# Handout: Building a nanobody interface on a TonB C-terminal domain

One tryptophan stands out at this site, a broad aromatic surface in a loop of the target, close to greasy helix residues and a strand rich in phenylalanine. The target is a TonB C-terminal domain-containing protein from Spirosoma, and the binder is a nanobody. Every structure and every outcome below is computed; nothing here has been measured at the bench.

Target sequence: MNSTVFRLAIISLLCFANYLSNAQSSRDSILYESDRSAQFPGGIGGLYDFIKQSIHYPPSALAEKHKQKVGVQMTISENGAIRSIITPPNLRKDFDDEIHRLIASMPKWLPASKNNQLVESTVFFFVNFIPPK

Starting nanobody: DVQLVESGGGLVQPGGSLRLSCAASGDTGFIAGMGWYRQAPGKQRELVATISNDGSIKYADSVKGRFTISRDNAKNTVYLQMNSLRPEDTAVYYCNAKIPYEYNTIKSYWGQGTLVTVSS

A model of the two together, with the target as the first chain:
Amino acid sequence: MNSTVFRLAIISLLCFANYLSNAQSSRDSILYESDRSAQFPGGIGGLYDFIKQSIHYPPSALAEKHKQKVGVQMTISENGAIRSIITPPNLRKDFDDEIHRLIASMPKWLPASKNNQLVESTVFFFVNFIPPK
Amino acid sequence: DVQLVESGGGLVQPGGSLRLSCAASGDTGFIAGMGWYRQAPGKQRELVATISNDGSIKYADSVKGRFTISRDNAKNTVYLQMNSLRPEDTAVYYCNAKIPYEYNTIKSYWGQGTLVTVSS
Repeated sequence: MNSTVFRLAIISLLCFANYLSNAQSSRDSILYESDRSAQFPGGIGGLYDFIKQSIHYPPSALAEKHKQKVGVQMTISENGAIRSIITPPNLRKDFDDEIHRLIASMPKWLPASKNNQLVESTVFFFVNFIPPK
Repeated sequence: DVQLVESGGGLVQPGGSLRLSCAASGDTGFIAGMGWYRQAPGKQRELVATISNDGSIKYADSVKGRFTISRDNAKNTVYLQMNSLRPEDTAVYYCNAKIPYEYNTIKSYWGQGTLVTVSS
């Protein structure tokens, strides 16, 4: 084995190590860059598309044929799980039950980030119940 | 539209007590939090106490231990029990309600205020 082949192998290994170090530094920089709010997969657009596609108008409310807009507060844990759900205290049970069913069918959320750490946070959004024609 | 109606203000001697009430009515929908602020003559409006719909409470340092905020969620009503009142507590007390308008967008609504005067 000649000295030239050995030197080339060492140089190749050092270049690879520098490449891995730079890649790791970029990943660490990306991981520590931003504070952000908790987010449904696909953002606010993904959330409202999911609600539109998944929501049911309660059969028990069909005679009323009213639009019902319901505010929802949720706590999203640091691992993206939905930890609590708060709905208006006077919300009728059939609408409340549908809100809980809808939320139980959601995927995990992207958790909030603060100071480059995943944190528990609160989100607010609305569910519109539009009666069928 | 949302309307906030305060009541319970008045004249009281130092060391006395008052209880303020504020009822929210109209298109309240979903109230994320309610609270009390005050403004003394020549001063900026300052936070006194807030209560969020998850039960979290915050007080200004100047009122801790003397004031207690509570809420009746079914009535959309917030209360402020004010004990051991001092002349420095003299102010117009304003009710505030924080009501979500859009995705994570909150709008503040204010009452007209109720005067509290603490004087001999």

Residues are numbered sequentially along each chain, not by an antibody scheme. The tryptophan is the target's W109; its neighbours include I44 and L47 in a helix and V123, F124 and F125 in a strand. In the starting template, binder Y103 (CDR3) rests against I44, L47 and F125, while binder N104 pairs with the F124 backbone through both its own backbone and its side chain. Binder F30 (CDR1) covers the target's Q73, I86, T87, P88 and F124. Each mutant is compared with the template current at that point.

## 1. A32L, Y103F, I106Y

Q: How is the thermodynamic favourability of binding affected by A32L in CDR1 together with Y103F and I106Y in CDR3?

A: It is predicted to go up, and this mutant becomes the template. L32 keeps A32's contact with the target's F124. F103 holds I44, L47 and F125 and adds W109 and V123. Y106 leaves F124 for D28 and S29, hydrogen-bonding to their backbone. Losing a polar hydroxyl probably suits position 103's greasy surroundings, but the three mutations are not separated.

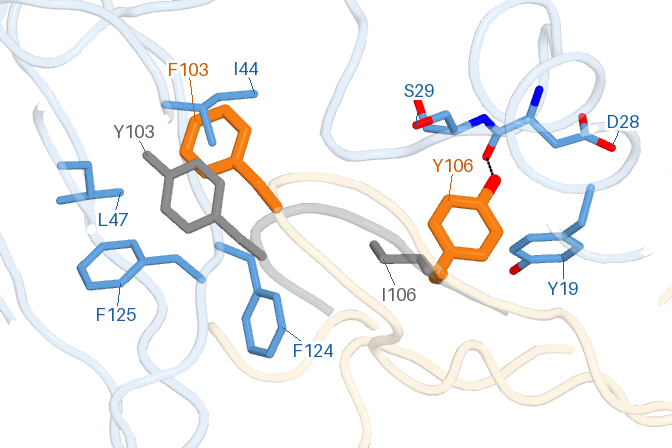
Y103F and I106Y near the target's I44, L47, F125, D28 and S29, with old side chains gray, new ones orange and target residues blue. These views use one predicted model apiece and draw its polar contacts as dashes; the text counts only contacts that most of the models share.

## 2. F103I

Q: What consequence does F103I, in CDR3, have for the binding of the nanobody to the target?

A: Binding is predicted to become weaker, so the template stays. F103 touches the target's I44, L47, W109, V123 and F125; I103 keeps only I44 and F125. Binder F30 also loses F124 as the pose shifts. The likely reason is size: isoleucine is smaller than phenylalanine and has no aromatic ring to offer W109.

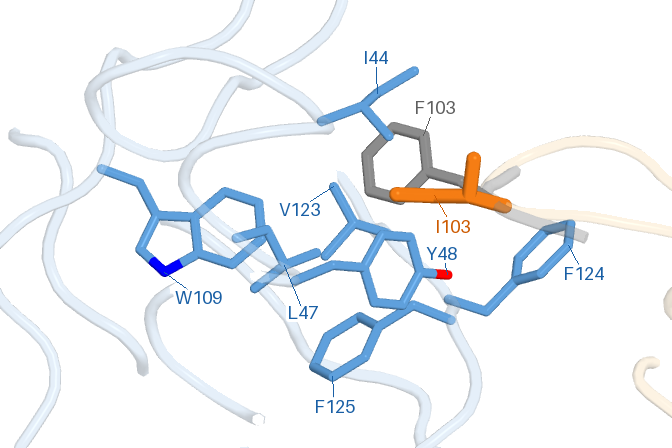
F103I beside the target's I44, L47, W109, V123 and F125.

## 3. Y101W, N104H, T105I

Q: Is the CDR3 combination Y101W, N104H and T105I a gain-of-affinity substitution?

A: No, it is predicted to reduce affinity by a large margin, and the template is kept. In the template, Y101 only grazes the target's F126, T105 has no steady contact, and N104 touches V123 and bonds to the F124 backbone. The model offers no reliable placement for the new side chains, so the contacts cannot say which mutation does the harm.

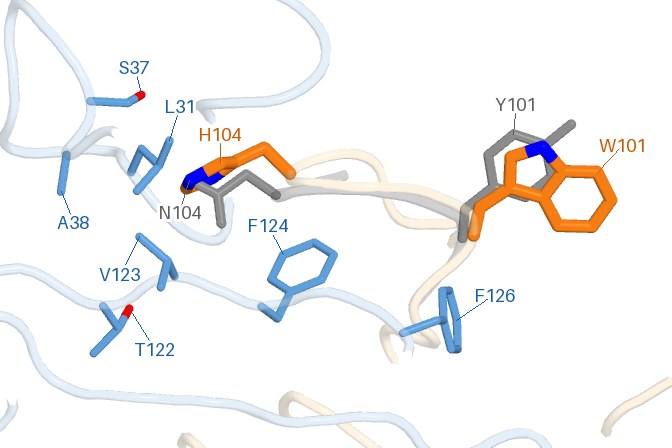
Y101W and N104H near the target's V123, F124 and F126.

## 4. F103V

Q: Is binding impaired by F103V, in CDR3?

A: Yes, the model expects it to be impaired, and the template is unchanged. V103 still meets the target's I44 and F125 and picks up Y48, but L47, W109 and V123 are gone. Valine is a small side chain, and it probably leaves much of this greasy surface uncovered.

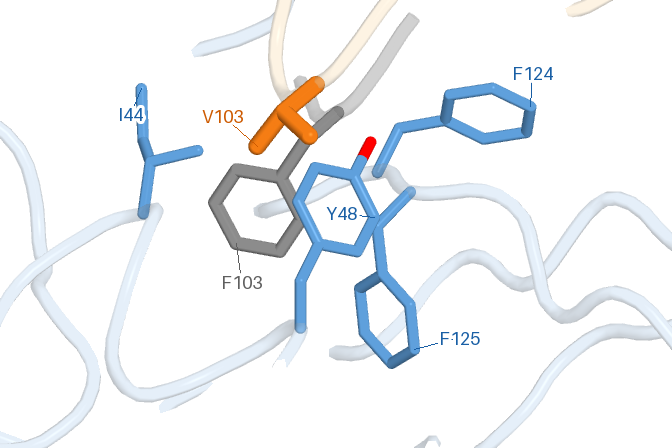
F103V beside the target's I44, Y48, F124 and F125.

## 5. K98R, N104T

Q: Indicate whether K98R plus N104T, both in CDR3, raises, lowers or preserves binding to the target.

A: The pair is predicted to lower it, and by a lot; the template remains. K98 has no steady target contact, and K98R keeps the positive charge. N104 is the residue at the interface, touching V123 and bonding to the F124 backbone. With no trustworthy pose for the mutant, the fate of those bonds is unknown, and the two mutations cannot be told apart.

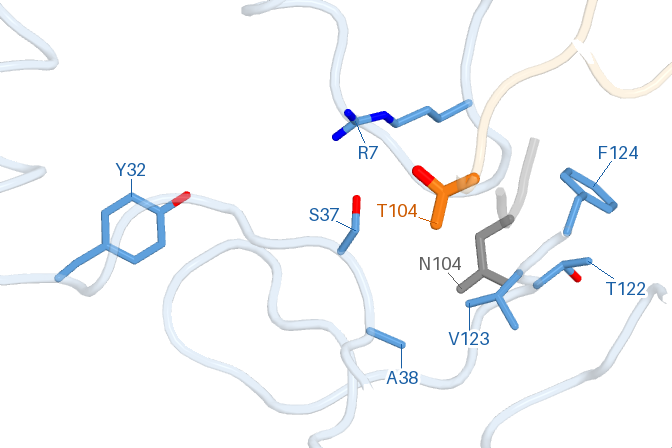
N104T near the target's T122, V123 and F124.

## 6. L32E, T105G

Q: How is the thermodynamic favourability of binding affected by L32E in CDR1 with T105G in CDR3?

A: It is predicted to go down sharply, so the template carries on. L32 lies against the target's F124, while T105 has no steady contact. The mutant's pose is too uncertain to read. A negative charge is a poor match for a phenylalanine surface, which may contribute, though T105G could matter too.

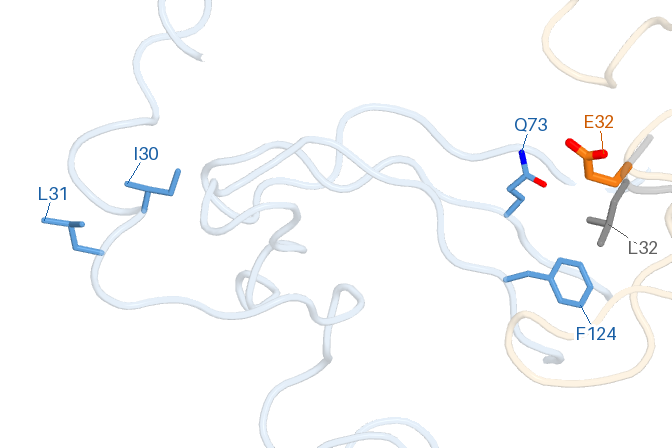
L32E near the target's I30, L31, Q73 and F124.

## 7. F30L

Q: What consequence does F30L, in CDR1, have for the binding of the nanobody to the target?

A: Binding is predicted to become stronger, and this mutant is the new template. F30 touches the target's G71, Q73, I86, T87, P88 and F124. L30 keeps all of these except F124 and adds V72, while binder Y106 now reaches F124. Leucine is smaller but still greasy, so an aromatic ring is apparently not needed here.

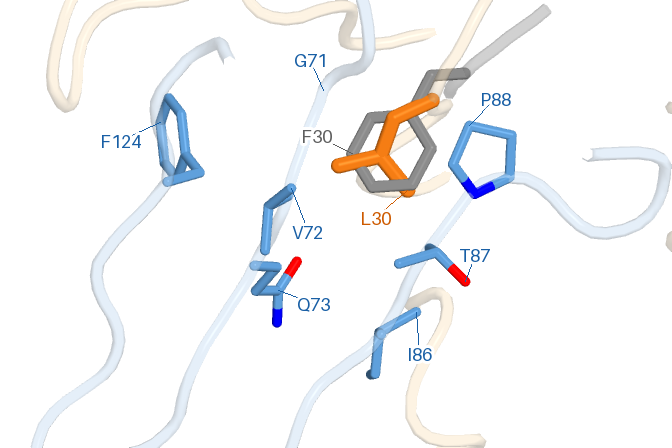
F30L beside the target's G71, V72, Q73, I86, T87, P88 and F124.

## 8. L30T, L32Q, N104L

Q: Is the combination of L30T and L32Q in CDR1 with N104L in CDR3 a gain-of-affinity substitution?

A: No, affinity is predicted to fall heavily, and the template stands. L30 covers the target's G71 to Q73 and I86 to P88, L32 meets F124, and N104 bonds to the F124 backbone. The model cannot settle the mutant's pose. Two greasy side chains become polar and one polar side chain becomes greasy, a plausible mismatch with no single culprit.

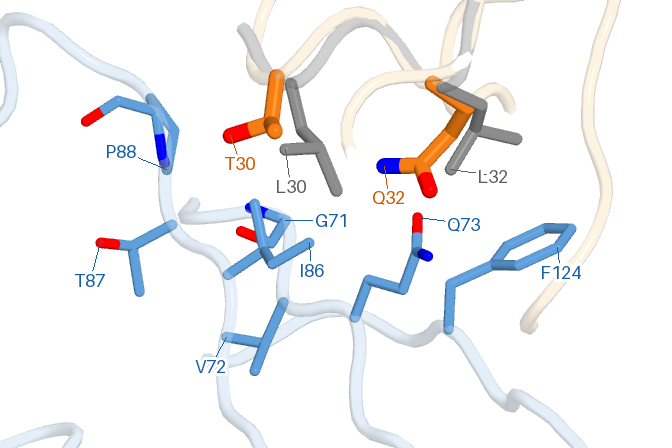
L30T and L32Q near the target's G71, V72, Q73, I86, T87, P88 and F124.

## 9. L32S, N53T, D54G

Q: Is binding impaired by L32S in CDR1 with N53T and D54G in CDR2?

A: Yes, severely, according to the prediction; the template is retained. L32 sits on the target's F124, N53 hydrogen-bonds to Q73 and touches I86, and D54 only brushes I86. No dependable pose emerges for the mutant. Serine is small and polar, so it probably covers F124 poorly, but the CDR2 mutations may share the blame.

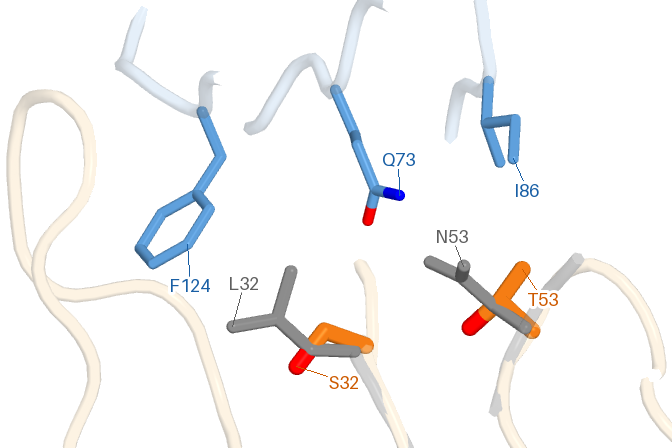
L32S and N53T near the target's Q73, I86 and F124.

## 10. T105E, Y106I

Q: Indicate whether T105E plus Y106I, both in CDR3, raises, lowers or preserves binding to the target.

A: The model says it lowers binding, so the template holds its place. Yet position 105 still skims the target's F124, I106 still rests on it as Y106 does, and binder N104 even gains contact with it. These contacts do not explain the loss.

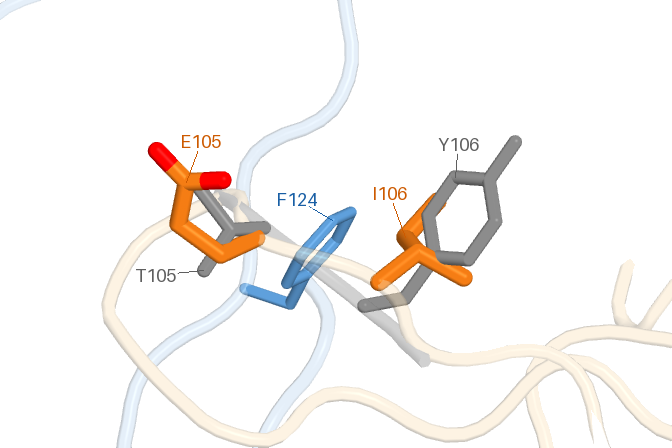
T105E and Y106I beside the target's F124.

## 11. T28I, G29F, N104M

Q: How is the thermodynamic favourability of binding affected by T28I and G29F in CDR1 with N104M in CDR3?

A: It is predicted to go up, and this mutant takes over as the template. G29 only grazes the target's P88; F29 covers P88, N90 and L91, and its backbone bonds with that of G71. L30 moves towards K69 and F126, and L32 gains G71. M104 keeps the backbone pairing with F124 but loses the side-chain bond. I28 has no steady contact. The large greasy F29 plausibly helps, though the mutations came together.

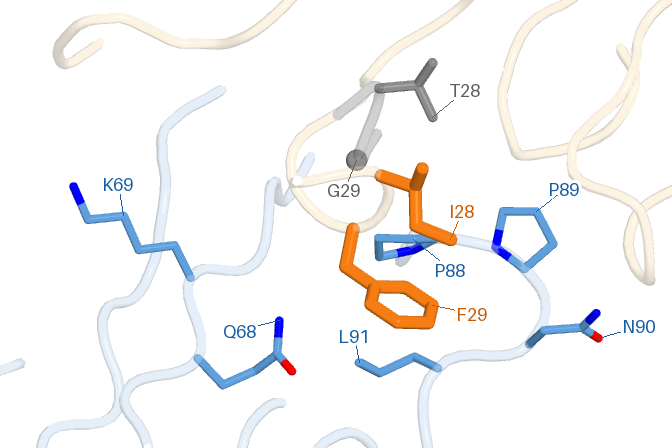
T28I and G29F near the target's Q68, K69, P88, P89, N90 and L91.

## 12. Y101V, M104N

Q: What consequence does Y101V with M104N, both in CDR3, have for the binding of the nanobody to the target?

A: Binding is predicted to become stronger again, and this mutant is now the template. V101 grazes the target's F126 just as Y101 does. N104 keeps V123 and the backbone pairing with F124, and its side chain again bonds to the F124 backbone. Asparagine's polar side chain can make that bond where methionine's cannot, which may help; the share due to Y101V is unknown.

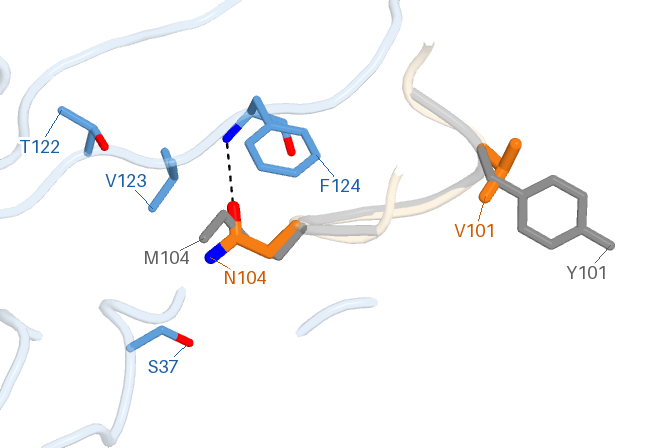
Y101V and M104N near the target's S37, T122, V123 and F124.

## 13. L30I, D54Q, E102S

Q: Is the combination of L30I in CDR1, D54Q in CDR2 and E102S in CDR3 a gain-of-affinity substitution?

A: No, a large loss of affinity is predicted, and the template stays. I30 swaps the target's K69, V70 and F126 for G71 and I86. Q54 gains a hydrogen bond to T75, and N53 one to Q73. Meanwhile F29 loses P88, N90 and L91. The new polar contacts probably do not repay that lost greasy cover, but no one mutation can be singled out.

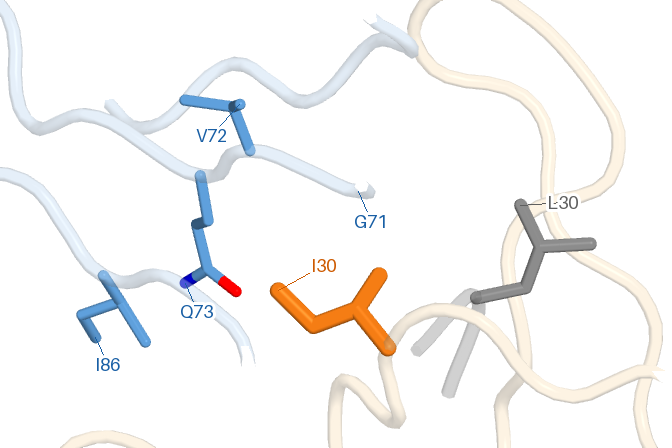
L30I near the target's G71, V72, Q73 and I86.

## 14. F29W, V101L, F103W

Q: Is binding impaired by F29W in CDR1 with V101L and F103W in CDR3?

A: Yes, strongly, by the model's estimate, and the template is untouched. F29 covers the target's P88, N90 and L91; F103 touches I44, L47, W109, V123 and F125. The mutant has no pose clear enough to interpret. Tryptophan is bulkier than phenylalanine and may be too large at one or both sites.

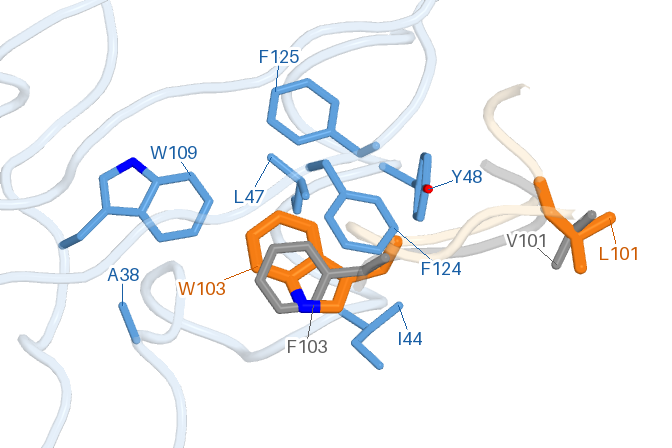
V101L and F103W near the target's I44, L47, Y48, W109, F124 and F125.

## 15. F29H, E102L, F103W

Q: Indicate whether F29H in CDR1 with E102L and F103W in CDR3 raises, lowers or preserves binding to the target.

A: Binding is predicted to be lowered, and the template is kept. H29 gains a hydrogen bond to the target's Q68 but loses N90. W103 keeps I44, L47, W109 and V123 but gives up F125 and the backbone bond to Y48. Binder P100 also loses F124, while position 102 is little changed. Tryptophan's extra bulk may again fit poorly, though the effects are not separated.

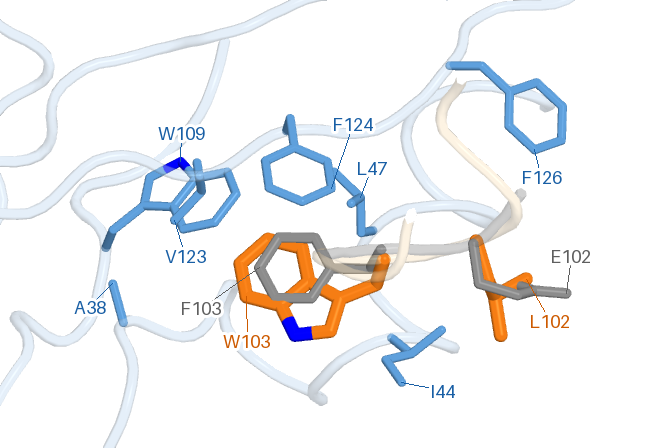
E102L and F103W near the target's I44, L47, W109, V123, F124 and F126.

## The final template

The best design overall is the mutant from section 12, predicted to bind far better than the starting nanobody. It carries T28I, G29F, F30L, A32L, Y101V, Y103F and I106Y, with N104 as at the start.

Final nanobody: DVQLVESGGGLVQPGGSLRLSCAASGDIFLILGMGWYRQAPGKQRELVATISNDGSIKYADSVKGRFTISRDNAKNTVYLQMNSLRPEDTAVYYCNAKIPVEFNTYKSYWGQGTLVTVSS

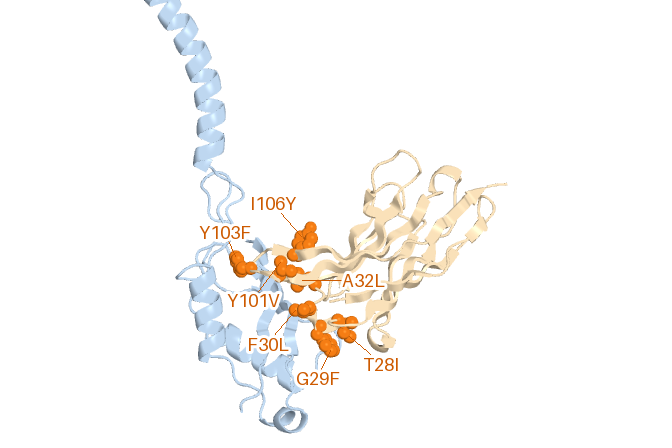
The whole final complex, with the target pale blue, the binder pale orange and the side chains that differ from the start shown as orange spheres.

## What does this target want from a binder?

The predictions favor phenylalanine at position 103, against the target's I44, L47, W109, V123 and F125. Isoleucine and valine each do worse there on their own, and tryptophan appears only in losing combinations. At 104 they favor asparagine, which bonds to the F124 backbone; methionine is tolerated in one improved combination, while histidine, threonine and leucine occur only in poor ones.

In CDR1, a greasy patch looks best: leucine at 30, where it beats phenylalanine directly, leucine at 32 against F124, and phenylalanine at 29 over P88, N90 and L91. Polar or charged replacements at these positions are best avoided, though each was tried only alongside other mutations. Tyrosine at 106 is a reasonable choice against F124, on thinner evidence. Around these, binder N53, D54, N73 and P100 add supporting contacts, and the predictions give no good reason to disturb them.